# A nanobody against the HigA antitoxin

The nanobody covers a largely helical surface of HigA, an enterobacterial addiction module antidote protein. Acidic and hydrophobic side chains lie close together there, next to the target's N-terminal loop.

Target sequence: MTKHNPPHAGEIIADIMEDLDIGIRELARALAVAPSSASHMVAGLTSITPEMAIKLSAVLGSTPAMWLRIQAAYDLDRAEKAVDLSVLNSRYKPEPL

Starting nanobody: QVQLVESGGGSVQAGGSLRLSCAASGYISSLYRVGWFRQAPGKEREGVAALLVIVGYKYYADSVKGRFTVSLDNAKNTVYLQMNSLKPEDTALYYCAAISPYGRGRFRAENMDYWGQGTQVTVSA

Co-folded model of the target and the binder:
């Protein structure tokens, strides 16, 4: 399923934090990480690792897989805008079924 | 352009239950947020319950926690609000509302891109 303008995980986390009326220090404490790690994640400056995905699932809900899919969808969208397909050789691409 | 149509409103005695439905014309699973607001006469519209759709995070106003449950049925493209242990204070016009796939933000009226017409809920003492 292709997402239109996929959010980065930090945007989602920030919106949840506003719903909960909590800040970075409270989130960091709940996730058992340094406040700077929580801040960078919420700002979208770092990728969601599998470890963080497990923590996010335990603290905010959803599943670790869903948090990782959110990160992957965001990264793919950005990469598709940057990668130059015209310089690639598709000779090994199989015929469609 | 997503159209939202509420149903299930009505009159009930205090302590009773109602289930509101919100049917969408577009894929509800693609929305950023979808949920329910209410407005009582002479009061401002307030957020009641909502889903942050992609992660399934559920928001509830403090006044309804433990009594109301929001849920999504993707197959029917419908959002539900199950309202239990109703009080006269729950009397209001209830609106379904949503933030588009391109929108962001907390569940507040000024952030909503789509609104239903509302369904009346009346709870008598």

Residues are numbered sequentially along each chain, without an antibody numbering scheme, and all mutations are in the nanobody. Every effect described here rests on a computed assessment of a predicted structure, and nothing is measured. Each design is made from the running best and compared with it.

## CDR2 and CDR3 along the helices and N-terminal loop

The first design makes the mutation L52→I in CDR2, where the leucine rests against target I12. The change is predicted to be neutral, and the starting sequence remains the running best. Isoleucine touches the same residue, as might be expected of an equally large hydrophobic side chain.

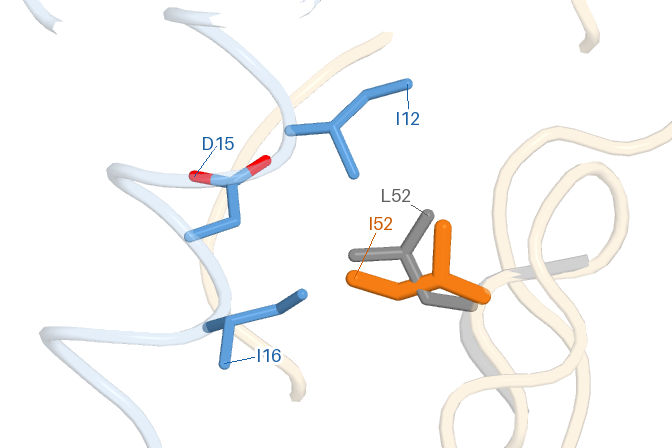
L52→I near target I12, D15 and I16, with the old side chain gray, the new one orange and target residues blue. Dashes in these pictures mark polar contacts in a single prediction; only those that persist from model to model count as bonds in the text.

L52→I/Y102→D repeats that mutation and also replaces a CDR3 tyrosine lying against target H4. The calculation favors the pair, which becomes the running best. I52 still meets target I12, and D102 meets target H4. Since L52→I alone makes no difference, the gain probably comes from the aspartate, whose small polar side chain may suit the target's polar loop.

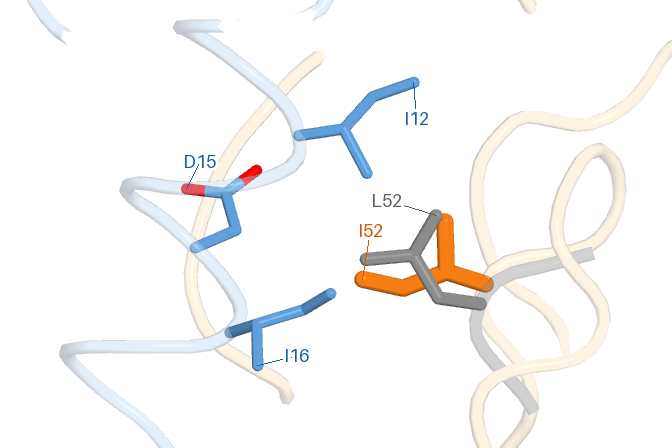
The L52→I mutation of this pair, with target I12, D15 and I16.

F107→Y adds a hydroxyl to a CDR3 ring that only grazes target D19. It is predicted to be harmless but brings no gain, so it is not kept. The tyrosine stays just as peripheral, although nanobody D102 slips off target H4.

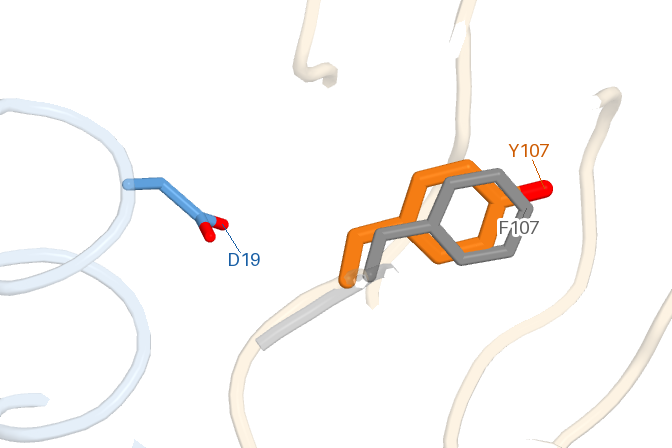
F107→Y beside target D19.

In CDR2, Y59→R replaces a ring that leans on target D19. This design is disfavored by the calculation. Arginine still touches the aspartate but forms no salt bridge, so it apparently gives up a useful flat surface without earning a charge pair in return.

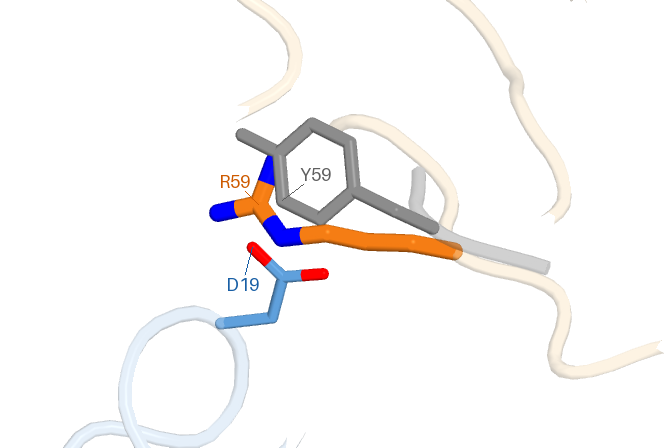
Y59→R beside target D19.

D102→Q removes the charge from the residue next to target H4. The predicted effect is negligible, and aspartate stays. Glutamine keeps the contact, suggesting that a negative charge is not essential here.

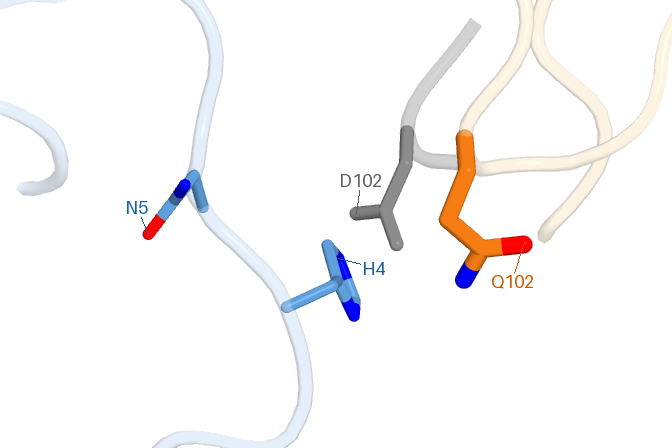
D102→Q with target H4 and N5.

D102→M puts a hydrophobic side chain in place of the same aspartate beside target H4. This is predicted to be harmful. Methionine also reaches the histidine, so contact alone does not explain the difference. With aspartate and glutamine ahead of methionine and tyrosine, the position seems to prefer polar, nonaromatic residues.

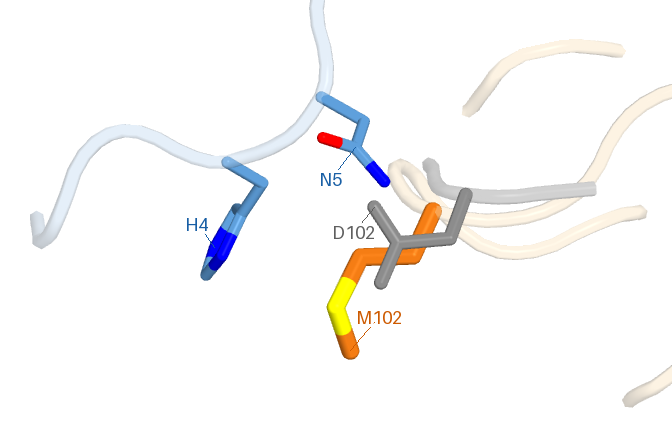
D102→M with target H4 and N5.

Y57→K alters a CDR2 tyrosine that spans target I16 and D19. The calculation strongly disfavors it, and the nanobody can no longer be placed reliably on the target. Lysine might seem a natural partner for the aspartate, but its charge may be poorly accommodated beside the hydrophobic isoleucine.

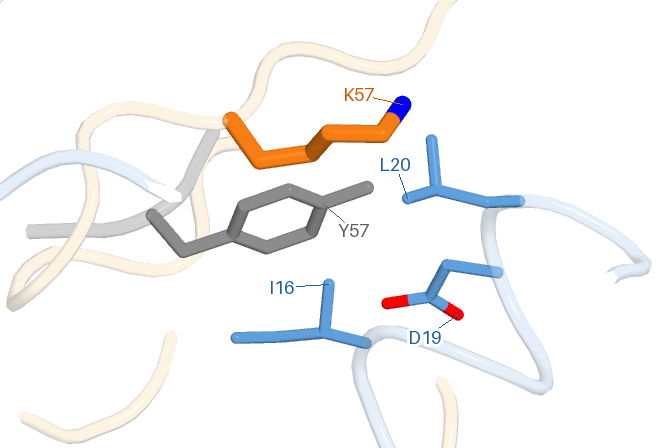
Y57→K with target I16, D19 and L20.

P101→G exchanges a rigid CDR3 proline, which touches target H4, for the most flexible residue. The mutation is predicted to be inconsequential and is set aside. Glycine makes no lasting contact, nanobody D102 also leaves target H4, and nanobody I52 picks up target I16. Packing on the histidine appears dispensable.

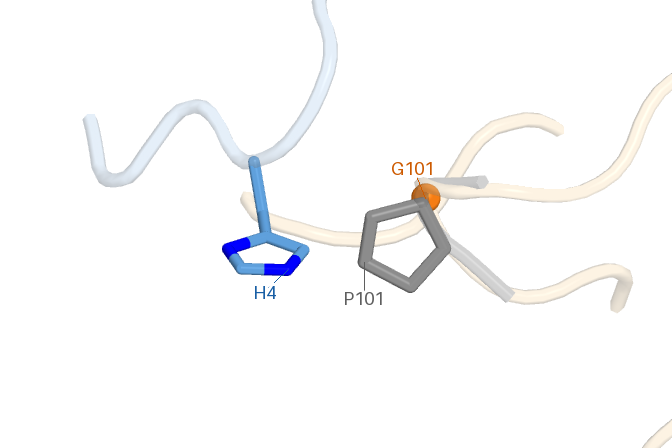
P101→G beside target H4.

## Around the acidic residues and their hydrophobic neighbors

Y32→N/D102→L changes both the CDR1 tyrosine that packs against and hydrogen-bonds to target D15 and the aspartate by target H4. Together they are predicted to be very harmful, leaving no dependable model of the complex. Asparagine may be too short to replace the tyrosine, and leucine may share methionine's drawback, but the two effects cannot be separated.

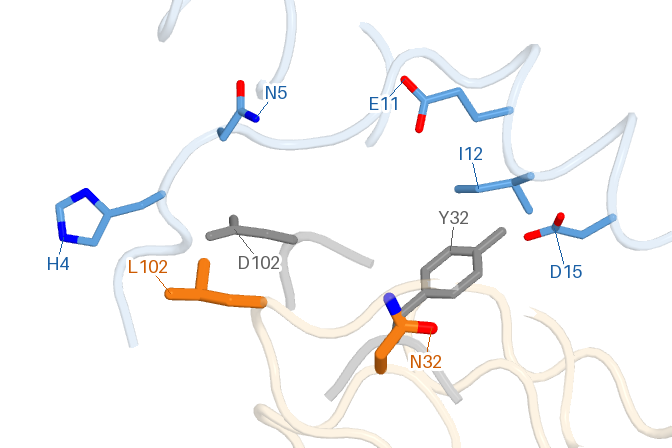
Y32→N/D102→L with target H4, N5, E11, I12 and D15.

R106→K swaps one positive side chain for another where CDR3 lies against target E18. The calculation is indifferent, and arginine is retained. Lysine makes the same contact, so either long, basic residue seems to serve.

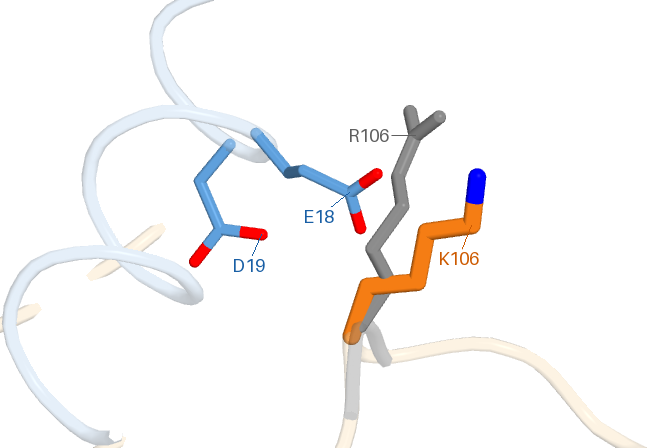
R106→K with target E18 and D19.

I52→W puts the largest side chain where isoleucine touches target I12. The design is heavily disfavored, and no convincing bound arrangement emerges. A space that accepts leucine or isoleucine probably has too little room for an indole ring.

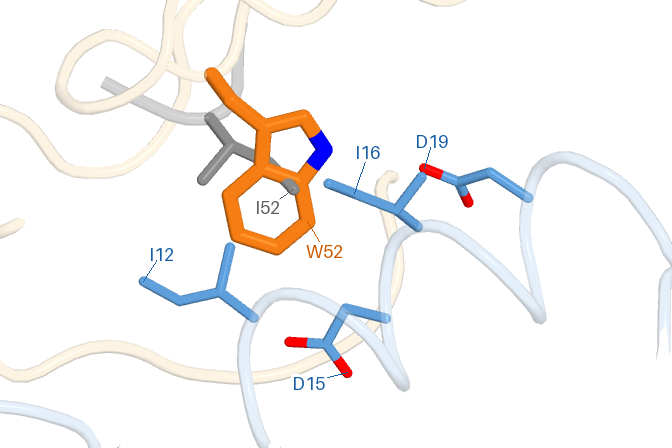
I52→W with target I12, D15, I16 and D19.

R104→N shortens a CDR3 arginine that forms a salt bridge with target E11, packs against target P7 and hydrogen-bonds to the backbone of target N5. The mutation is predicted to be helpful, and this design becomes the running best.

The asparagine merely brushes target M1, but its surroundings rearrange. Nanobody G103 gains a backbone-to-backbone hydrogen bond with target K3, and nanobody Y32 now packs against target K3 and I12. Meanwhile, nanobody D102 leaves target H4, and nanobody G105 loses its backbone hydrogen bond to target D15. Removing the long arginine plausibly lets the target's N-terminal loop settle against CDR3, which would explain why a residue with many contacts is worth giving up.

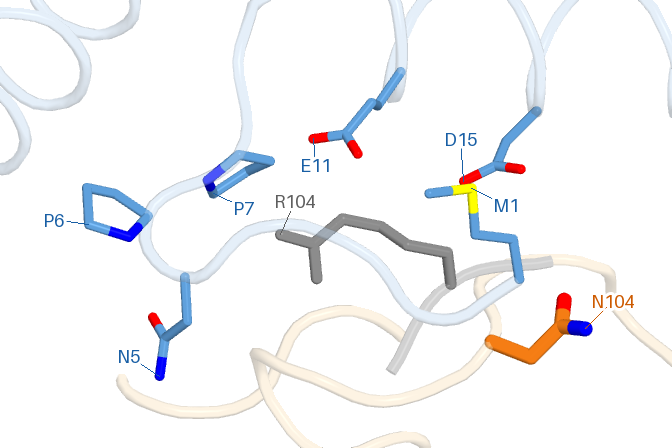
R104→N with target M1, N5, P6, P7, E11 and D15.

Y57→V replaces the ring over target I16 and D19 with a small, branched side chain. It is predicted to be harmless, with no advantage, and is not carried forward. Valine keeps target I16 and trades target D19 for G61, while nanobody V55 gains a backbone hydrogen bond to target S62. Evidently a ring is not required at position 57.

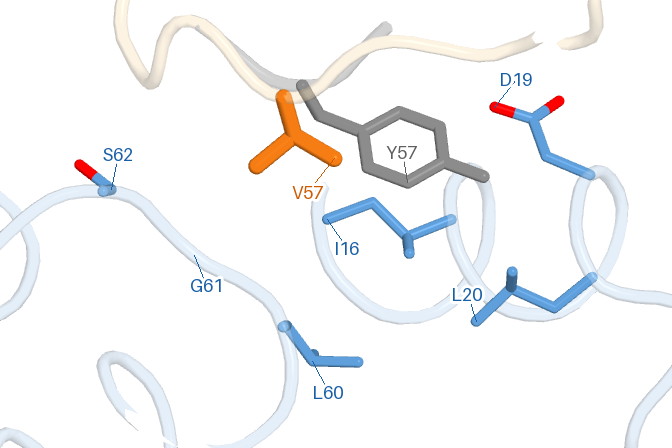
Y57→V with target I16, D19, L20, L60, G61 and S62.

R33→E/I54→V reverses the charge of a CDR1 arginine paired with target D19 and trims a CDR2 isoleucine touching target I70. The calculation weighs heavily against this combination. V54 still reaches target I70, but the salt bridge is gone and E33 sits near the like-charged target D15. New contacts, including hydrogen bonds from nanobody Y57 to target D19 and from nanobody R106 to the target D15 backbone, do not compensate. Repulsion is the likely culprit, though neither mutation is tested alone.

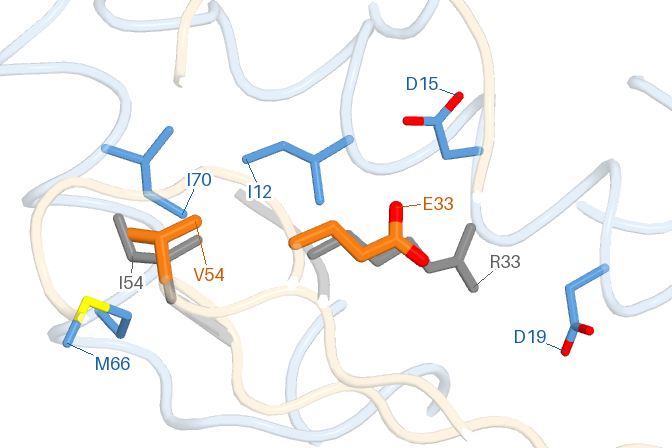
R33→E/I54→V with target I12, D15, D19, M66 and I70.

## The helix face and the loop around target K3

I52→F introduces an aromatic ring in place of the isoleucine against target I12. It is predicted to be severely harmful. The ring lies on target D15 and I16 instead, and although nanobody P101 picks up target H4, nanobody Y32 and G103 both lose their hold on target K3. As with tryptophan, excess bulk is the probable cause, here apparently disturbing contacts some distance away.

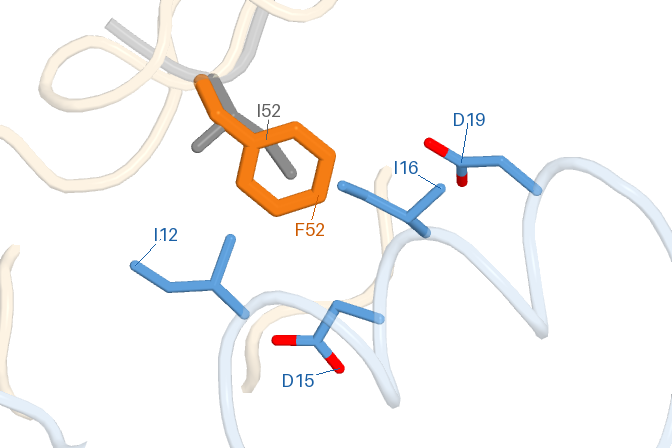
I52→F with target I12, D15, I16 and D19.

Y57→H places a smaller, nitrogen-containing ring at the tyrosine's site over target I16 and D19. Favored by the calculation, it becomes the running best. Histidine keeps both contacts, adds target L20 and hydrogen-bonds to target D19. Elsewhere, nanobody G103 gains a further hydrogen bond to target K3, and nanobody I52 loses target I12. Histidine seems to satisfy both sides of this mixed site, packing like tyrosine or valine and offering a hydrogen bond without lysine's full charge.

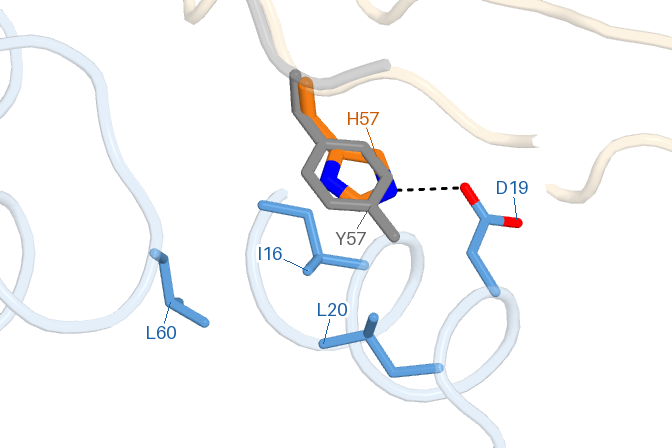
Y57→H with target I16, D19, L20 and L60.

Y32→W enlarges a residue that now packs against target K3, I12 and D15 and hydrogen-bonds to the last of these. The calculation disfavors it by a wide margin. Tryptophan keeps the hydrogen bond and both helix contacts, but exchanges target K3 for P7 and E11. Nanobody D102 and G103 each lose a hydrogen bond to target K3, and CDR2 repacks, with I54 losing target M66 and gaining target I12. The larger ring probably pushes the N-terminal loop out of place.

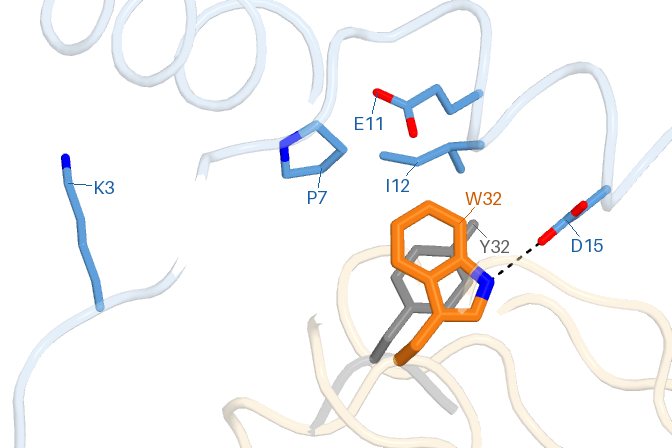
Y32→W with target K3, P7, E11, I12 and D15.

G105→V adds a side chain where CDR3 passes lightly by target K3 and D15. This is predicted to be harmful. Valine packs against both, yet nanobody D102 and G103 again each lose a hydrogen bond to target K3. Glycine likely leaves the room or flexibility that this pairing needs.

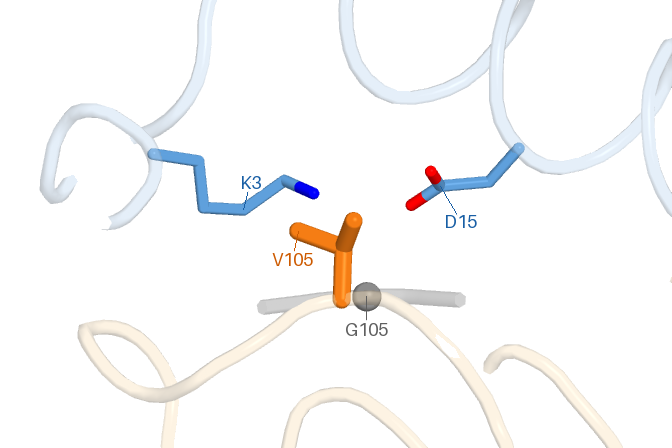
G105→V with target K3 and D15.

## What the target asks of a binder

The overall best design carries L52→I/Y57→H/Y102→D/R104→N. The calculation favors it greatly over the starting nanobody and models its interface with confidence.

Its sequence: QVQLVESGGGSVQAGGSLRLSCAASGYISSLYRVGWFRQAPGKEREGVAALIVIVGHKYYADSVKGRFTVSLDNAKNTVYLQMNSLKPEDTALYYCAAISPDGNGRFRAENMDYWGQGTQVTVSA

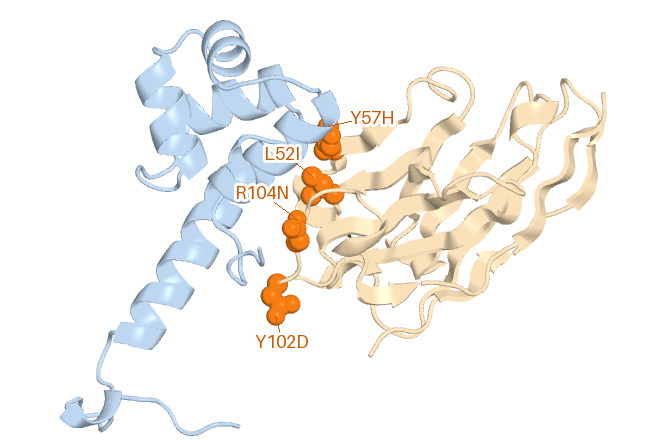
The whole final complex, with the target pale blue, the nanobody pale orange and side chains that differ from the start as orange spheres.

Along the target's acidic helix, the predictions favor nanobody Y32 on target D15, R33 paired with target D19, and the ring of Y59 against that same aspartate. Nanobody R106 and R108 form salt bridges with target E18, and lysine appears acceptable at 106. Histidine is the preferred residue tried at 57, where it links target D19 to the hydrophobic I16 and L20.

The hydrophobic patch is modelled with modest aliphatic partners: nanobody I54 on target M66 and I70, and V55 on target I12, S62 and W67. Position 52 suits leucine or isoleucine. At the N-terminal loop, the predictions favor backbone pairing of nanobody D102 and G103 with target K3, accompanied by a polar residue at 102, asparagine rather than arginine at 104, and glycine at 105.

They argue against aromatic bulk at 52, tryptophan at 32, methionine at 102, valine at 105 and probably a negative charge at 33. Lysine at 57 and arginine at 59 are disfavored too, so even on this acidic surface a positive charge seems useful only where it fits.